The only tryptophan in this peptide deformylase from a Patescibacteria bacterium sits on a strand at one end of the binding site, which also takes in a proline-bearing strand, a hydrophobic patch and several acidic loops. The starting design is a helical minibinder of 80 residues. Every structure and outcome here is a model's prediction, untested by experiment.

Target sequence: MPRLLKIVTHPNPILRTKAADISPAELSEPKFKKFLDDLTLTMYRADGIGLAAIQVGRPINVAVVSTENGPFFLINSAIVSLGEKKELNPEGCLSVPGISGEVSRAIEIKVKGLALDGKAIEFSARDLFARVIQHEVDHLNGILFIDRAARTWKEDKSKKTK

Starting binder: MIEERMEAFLRNLKPGIAKVAEYFLQYRRLMKGATPEQKRRLRRRLERYARHLGFSEEDMRELRAAMKRIEEFLEEEERQ

Backbone model:
Amino acid sequence: MPRLLKIVTHPNPILRTKAADISPAELSEPKFKKFLDDLTLTMYRADGIGLAAIQVGRPINVAVVSTENGPFFLINSAIVSLGEKKELNPEGCLSVPGISGEVSRAIEIKVKGLALDGKAIEFSARDLFARVIQHEVDHLNGILFIDRAARTWKEDKSKKTK
Amino acid sequence: MIEERMEAFLRNLKPGIAKVAEYFLQYRRLMKGATPEQKRRLRRRLERYARHLGFSEEDMRELRAAMKRIEEFLEEEERQ
Repeated sequence: MPRLLKIVTHPNPILRTKAADISPAELSEPKFKKFLDDLTLTMYRADGIGLAAIQVGRPINVAVVSTENGPFFLINSAIVSLGEKKELNPEGCLSVPGISGEVSRAIEIKVKGLALDGKAIEFSARDLFARVIQHEVDHLNGILFIDRAARTWKEDKSKKTK
Repeated sequence: MIEERMEAFLRNLKPGIAKVAEYFLQYRRLMKGATPEQKRRLRRRLERYARHLGFSEEDMRELRAAMKRIEEFLEEEERQ
């Protein structure tokens, strides 16, 4: 049964750590699949659409992104190209509670990484899916959205439900 | 057919309102299985963002109506 993991919040220094890649041996371990289940549950229960392993205290190159087809896992992922067109839209972060900000992100990106079976994959993403991937890859490089935001503002503090 | 009607609806909105409404749609598609409270929280977040962009009261009314209409389209999609 998946369990909720604790989400660490800014200014916890682990959020500034660069994540380490997962080895083939680690990827094959049953406890890694358990961790992915825990990470996925934690994202959904916190009302998030993305969650990086570093946000739950694990500095490994792993993140989960919500999609129409369920959870999509970023394993040892890196952005290999950014499209020319950018869009400014609001972002929030489970690790920076109570703050929103406008962040400029590429509308289209190309990403490389590993599939769950360990095979190399490359894919394109666009729109909100691309934005979430850029946000999560930033986490895995110790970068928070507030580092990139054109401006930030406080959310209504009377309705904190994390 | 539902997708065509939703696209036509979005195209007829004022550009500033359309931008926020389209972002709402993208978000809602990623929130499969969202509770009523999660849906309300998203709407409030985007309304606050719209106010930050300088939306008038009339623009805010149009945005709220657009988000409601989008949810109706999404509910209709689920029944198919």

The binder's second helix lies against the target's Pro90, Leu128 and Ile49, and its third runs from the target's Asp47 to that tryptophan, Trp153. All mutations are in the binder. Each mutant is built on and compared with the reference, the best design so far.

The first mutant combines F9Y, Q38R and R45K. Binder Gln38 rests against the target's Asp47, Arg45 grazes its Glu155, and Phe9 has no steady contact. Predicted affinity rises far above the starting design's, and this becomes the reference. Arg38 adds a salt bridge to Asp47, while Tyr9 and Lys45 hold no contact. The charge pair is the likeliest cause, though it is not isolated.

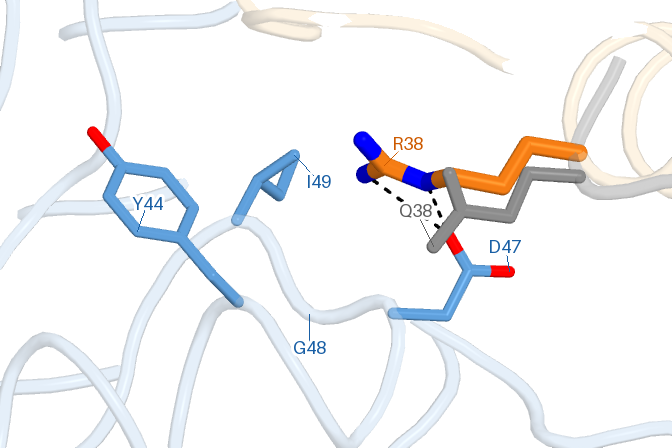
Q38R near the target's Asp47, with the old side chain gray, the new one orange and target residues blue. Only one of the repeated predictions is pictured each time, with dashes for its possible hydrogen bonds; the text counts only contacts that most of the models share.

Y23W and Y49F change tyrosines that flank the target's Pro90. Binder Tyr23 hydrogen-bonds to that proline's backbone, and Tyr49 to the target's Glu102. Per the model, the pair severely impairs recognition. Both new rings keep their packing but lose the hydrogen bonds, suggesting that at least one hydroxyl matters.

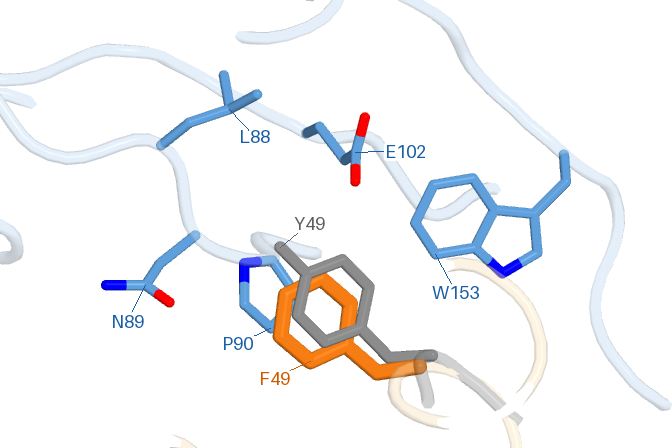
Y49F beside the target's Pro90, Glu102 and Trp153.

R48E, Y49R and H52E come together on the third helix. Binder Arg48 pairs with the target's Glu155 and Asp156, and Tyr49 and His52 lean on its Trp153. There is reason to expect much weaker binding. Arg49 forms a salt bridge to Glu102, but none of the new residues packs against Trp153, and Glu48 brings negative charge close to Asp156. Lost packing and repulsion probably both contribute.

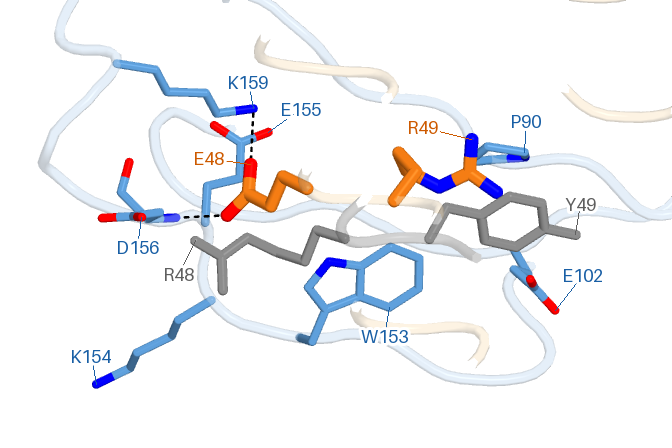
Y49R and R48E near the target's Glu102, Trp153 and Asp156.

I2V and E22T alter residues on the first and second helices that have no steady target contact. The modelled effect is to improve binding, and both carry forward. Neither new residue engages the target, so contacts do not explain the gain.

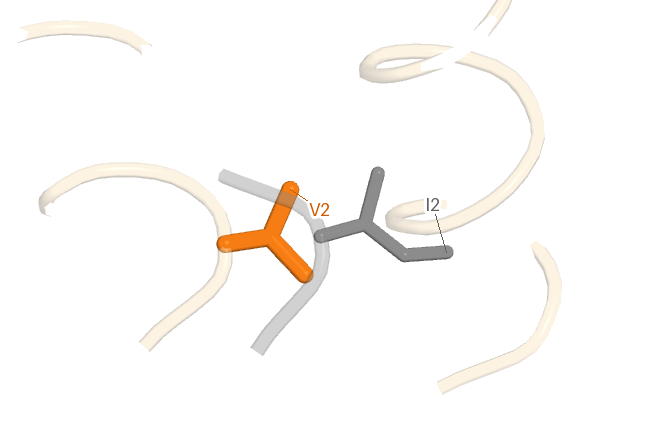
I2V, with no target residue close enough to draw.

H52E now appears alone, replacing a histidine that lies against the target's Trp153. Affinity probably rises above the reference, and the mutation is kept. Binder Glu52 retains that packing and adds a backbone hydrogen bond with the target's Arg151, while binder Arg48 settles against Trp153 and bonds to the backbone of the target's Lys154. A better local fit may be responsible. The earlier triple mutant's loss thus probably came from positions 48 and 49.

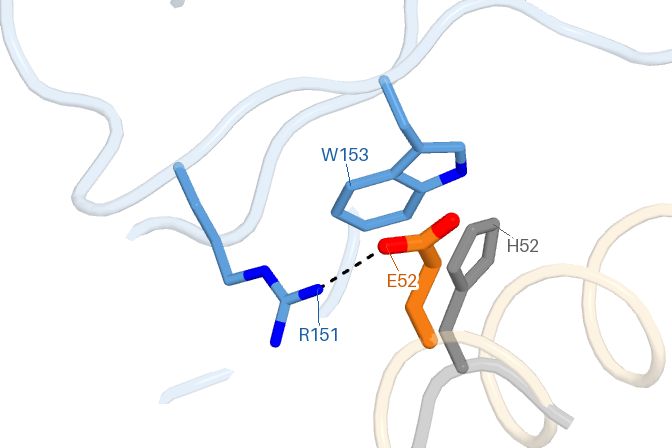
H52E beside the target's Arg151 and Trp153.

K19E and Y23I act on the second helix. Binder Lys19 hydrogen-bonds to the target's Asn89 and Leu88 backbone, and Tyr23 spans its Asn89, Pro90, Leu128 and Arg131. The model predicts badly impaired recognition. Glu19, unable to donate those bonds, loses contact, and the shorter Ile23 reaches only Asn89 and Pro90. Either change could be costly.

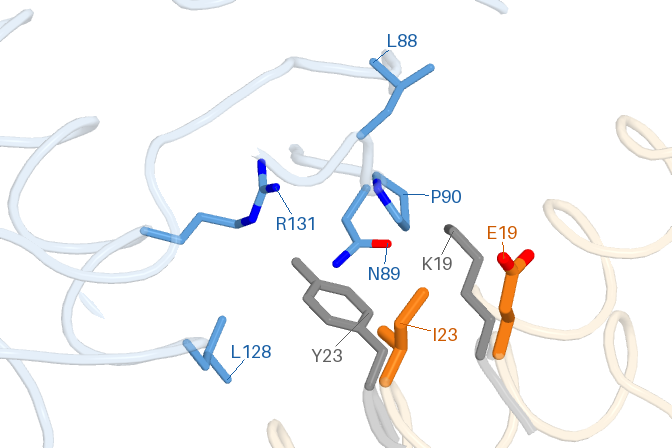
Y23I and K19E near the target's Leu88, Asn89 and Pro90.

R44H replaces an arginine that just brushes the target's Lys160. Binding is expected to be neither stronger nor weaker, so the reference stands. Binder His44 has no steady contact, and there was probably little to lose.

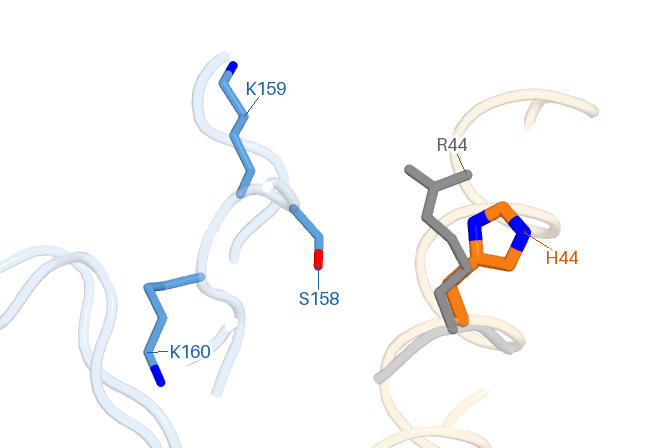
R44H near the target's Lys159 and Lys160.

R44Q swaps the same peripheral arginine for glutamine. The predicted effect is essentially nothing. Binder Gln44 also stays clear of the target, supporting the view that this position contributes little.

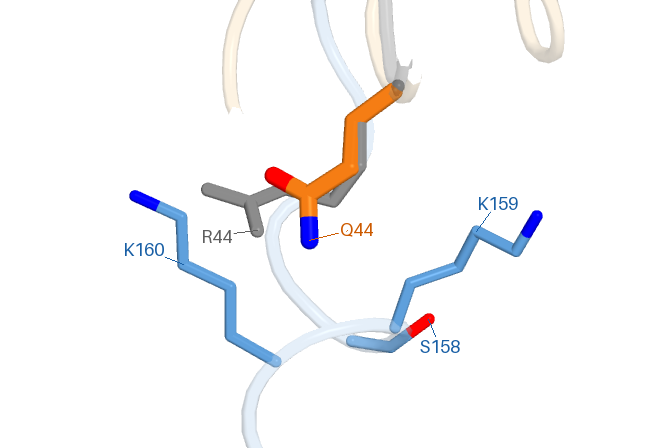
R44Q near the target's Lys159 and Lys160.

Y23E, R29L and R40F change the tyrosine over the target's Pro90, an arginine now only skimming its Thr67 and Glu68, and an arginine with no steady contact. Predicted affinity sinks far below the reference. The binder shifts, and its Glu23 hydrogen-bonds to the target's Asn89 but misses Leu128 and Arg131. As Leu29 and Phe40 hardly engage, the lost ring is the main suspect.

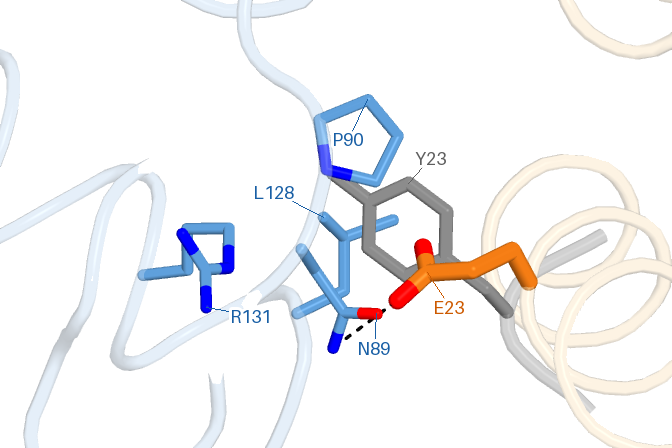
Y23E among the target's Asn89, Pro90, Leu128 and Arg131.

L30Q comes with L46F. Binder Leu30 nestles against the target's Ile49 and Leu128, with a backbone hydrogen bond to Ser66, while Leu46 grazes the target's Pro90. Per the model, recognition suffers greatly. The binder can no longer be placed reliably, so its contacts are unknown. A polar amide may suit the hydrophobic patch poorly, or the phenylalanine may crowd its surroundings.

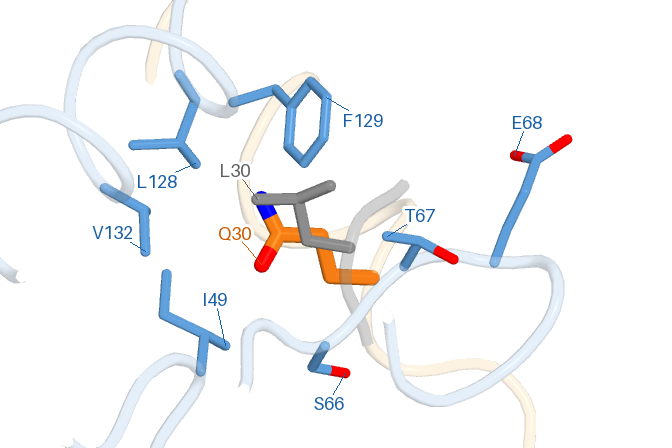
L30Q, laid onto the reference pose, near the target's Ile49, Leu128 and Phe129.

E37D, R41E and E52L follow. Binder Glu37 has no steady contact, Arg41 forms a salt bridge with the target's Asp47, and Glu52 meets its Arg151 and Trp153. Much weaker binding is expected. The pose moves, Glu41 loses Asp47, and Leu52 keeps only Trp153. Charge reversal opposite the aspartate is a plausible cause, though untested alone.

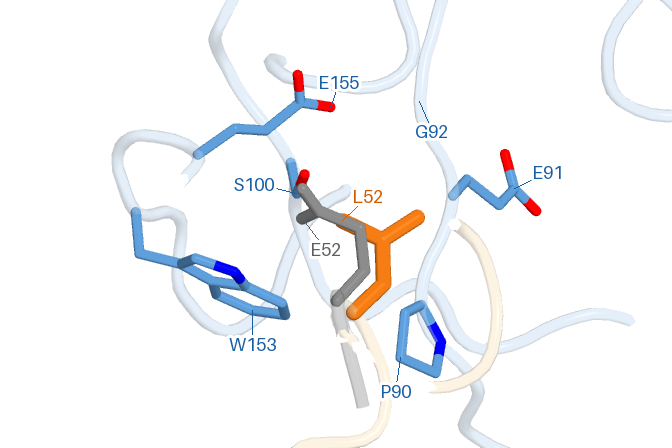
E52L near the target's Trp153 and Glu155, with the old binder laid onto the new pose.

Y27K, K32R and R48Y alter residues that touch, respectively, the target's Ile49 and Leu128, its Glu68, and its Trp153, Lys154 and Asp156. Their modelled effect is to reduce binding sharply. Binder Lys27 and Arg32 make only glancing contact, and Tyr48 keeps Trp153 but loses the hydrogen bond and salt bridge. Those losses, and a charge beside the hydrophobic patch, could all count.

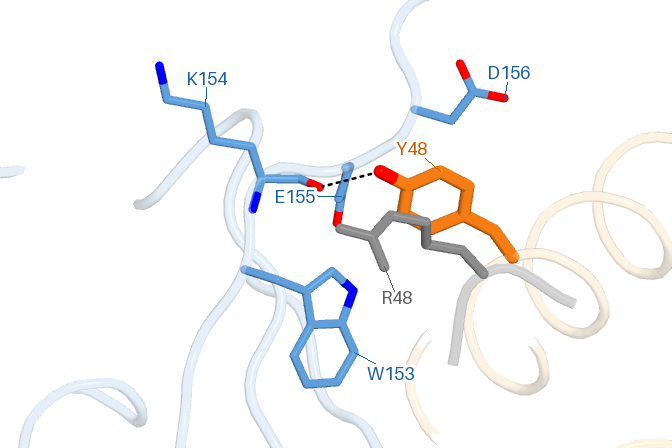
R48Y beside the target's Trp153, Lys154 and Asp156.

Y27V shrinks the tyrosine lying on the target's Ile49 and Leu128. Affinity probably stays level, and the reference is unchanged. Binder Val27 keeps Leu128, while Leu30 trades its bond to the target's Ser66 for contact with Thr67 and Glu68. A small hydrophobe apparently suffices here.

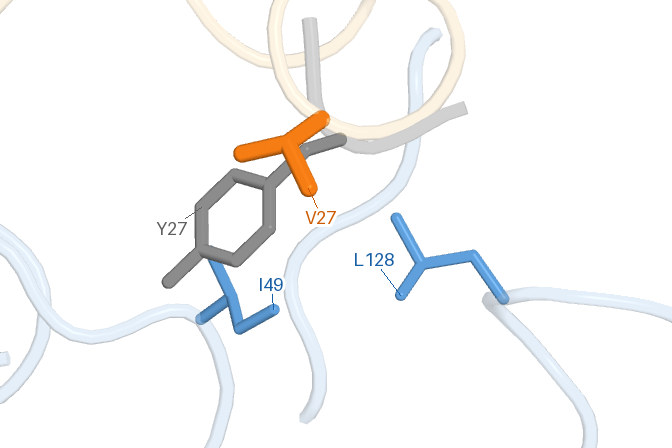
Y27V beside the target's Ile49 and Leu128.

E52V replaces the glutamate adjoining the target's Arg151 and Trp153. Per the model, recognition remains intact, though no better, so the glutamate stays. Binder Val52 fits against both residues without the backbone hydrogen bond, implying that neither that bond nor the negative charge is essential.

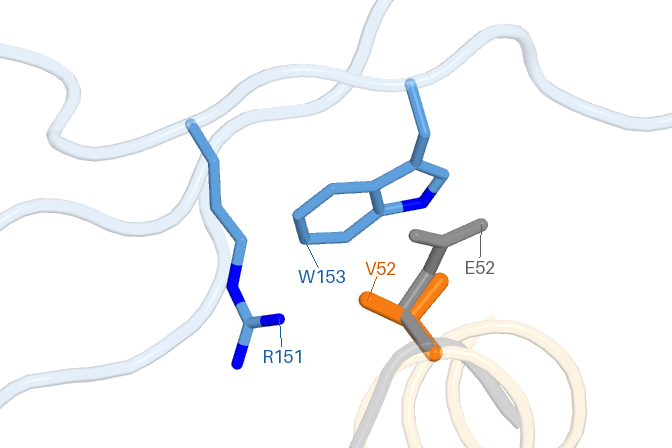
E52V beside the target's Arg151 and Trp153.

K19L removes the amine that bonds to the target's Leu88 backbone and Asn89. There is reason to expect far weaker binding. The model finds no dependable placement for this binder. Leucine's side chain cannot donate hydrogen bonds, and since the mutation stands alone, it is good evidence that the lysine anchors the second helix.

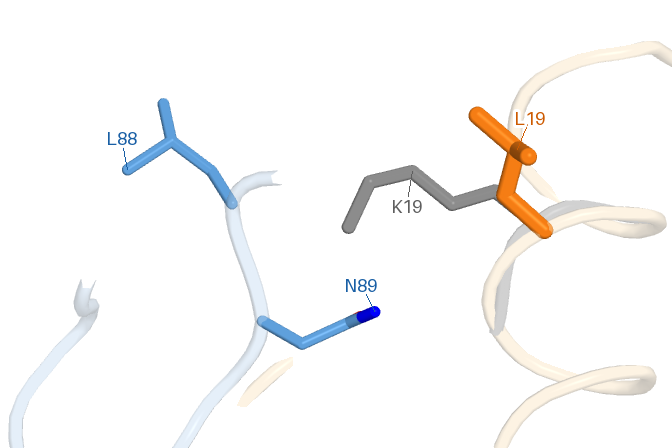
K19L, laid onto the reference pose, near the target's Leu88 and Asn89.

Y27F, Y49L and E52D are combined. Binder Tyr27 covers the target's Ile49 and Leu128, Tyr49 spans its Pro90, Glu102 and Trp153, and Glu52 adjoins its Arg151 and Trp153. The predicted effect is a steep drop in binding. In a shifted pose, Phe27 keeps its partners and Asp52 hydrogen-bonds to Trp153, but Leu49 reaches only Pro90. Positions 27 and 52 have each tolerated a substitution, so suspicion falls on position 49.

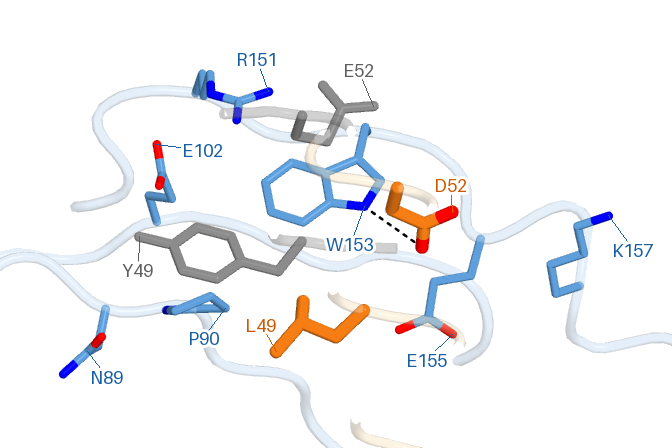
Y49L and E52D near the target's Pro90, Glu102 and Trp153.

R48M and Y49F remove the charge that pairs with the target's Asp156 and the hydroxyl that bonds to its Glu102. Affinity probably sinks below the reference. Both new side chains still pack against the target, including Trp153, but make no polar bonds. The retained packing may explain why this loss is milder than the others involving these positions.

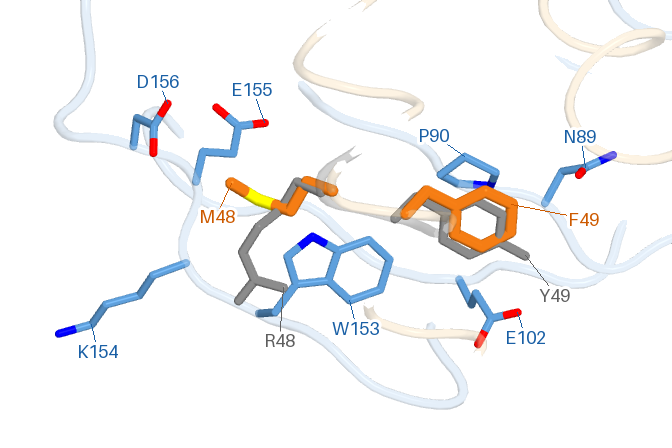
Y49F and R48M near the target's Glu102, Trp153 and Asp156.

L30E, E37D and E52A change the leucine on the target's Ile49 and Leu128, a glutamate without steady contact, and the glutamate by its Trp153. Per the model, recognition is severely impaired. No trustworthy pose emerges. Burying a carboxylate in the hydrophobic patch is a likely cause, consistent with the L30Q mutant, although neither isolates position 30.

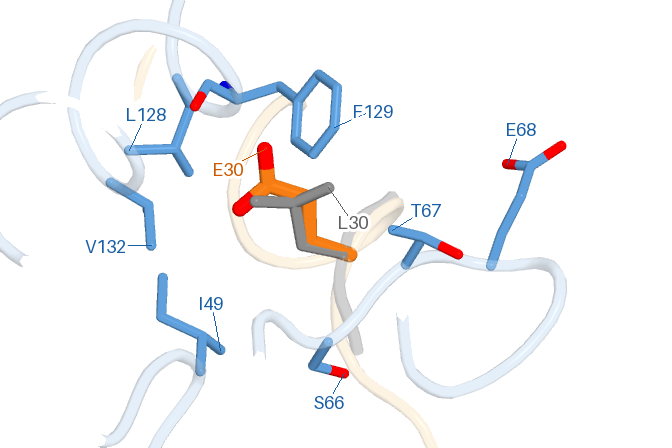
L30E, laid onto the reference pose, near the target's Ile49, Leu128 and Phe129.

The best design overall carries I2V, F9Y, E22T, Q38R, R45K and H52E. It is predicted to bind far better than the starting design, with a confidently modelled interface.

Final binder: MVEERMEAYLRNLKPGIAKVATYFLQYRRLMKGATPERKRRLRRKLERYARELGFSEEDMRELRAAMKRIEEFLEEEERQ

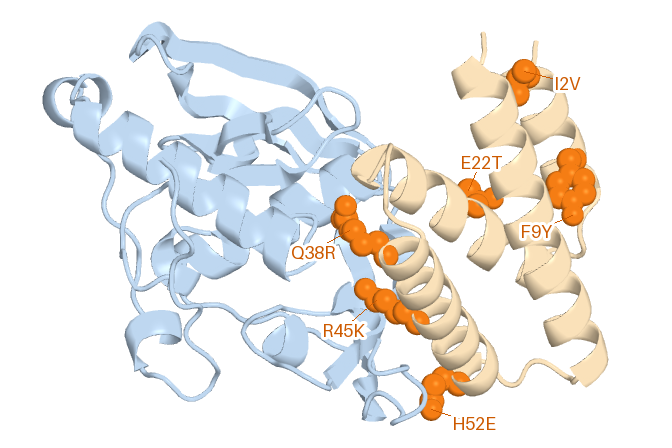
The final complex, with the target pale blue, the binder pale orange and side chains that differ from the start as orange spheres.

For this target, the predictions favor hydrophobic packing backed by well-placed polar bonds. The clearest preference is for binder Lys19, donating hydrogen bonds to the target's Leu88 and Asn89. Evidence from combined mutations supports tyrosines at binder positions 23 and 49, whose rings flank the target's Pro90 while they bond to its backbone and to Glu102. It also supports leucine at 30 against the target's Ile49 and Leu128, arginines at 38 and 41 facing its Asp47, and arginine at 48 by its Trp153 and Asp156.

There is more freedom at binder position 27, which accepts tyrosine or valine, at 52, where glutamate and valine fare alike, and at the peripheral position 44. The predictions argue against acids facing the target's aspartates, polar side chains at position 30, and giving up the lysine's amine or the rings and hydroxyls of Tyr23 and Tyr49.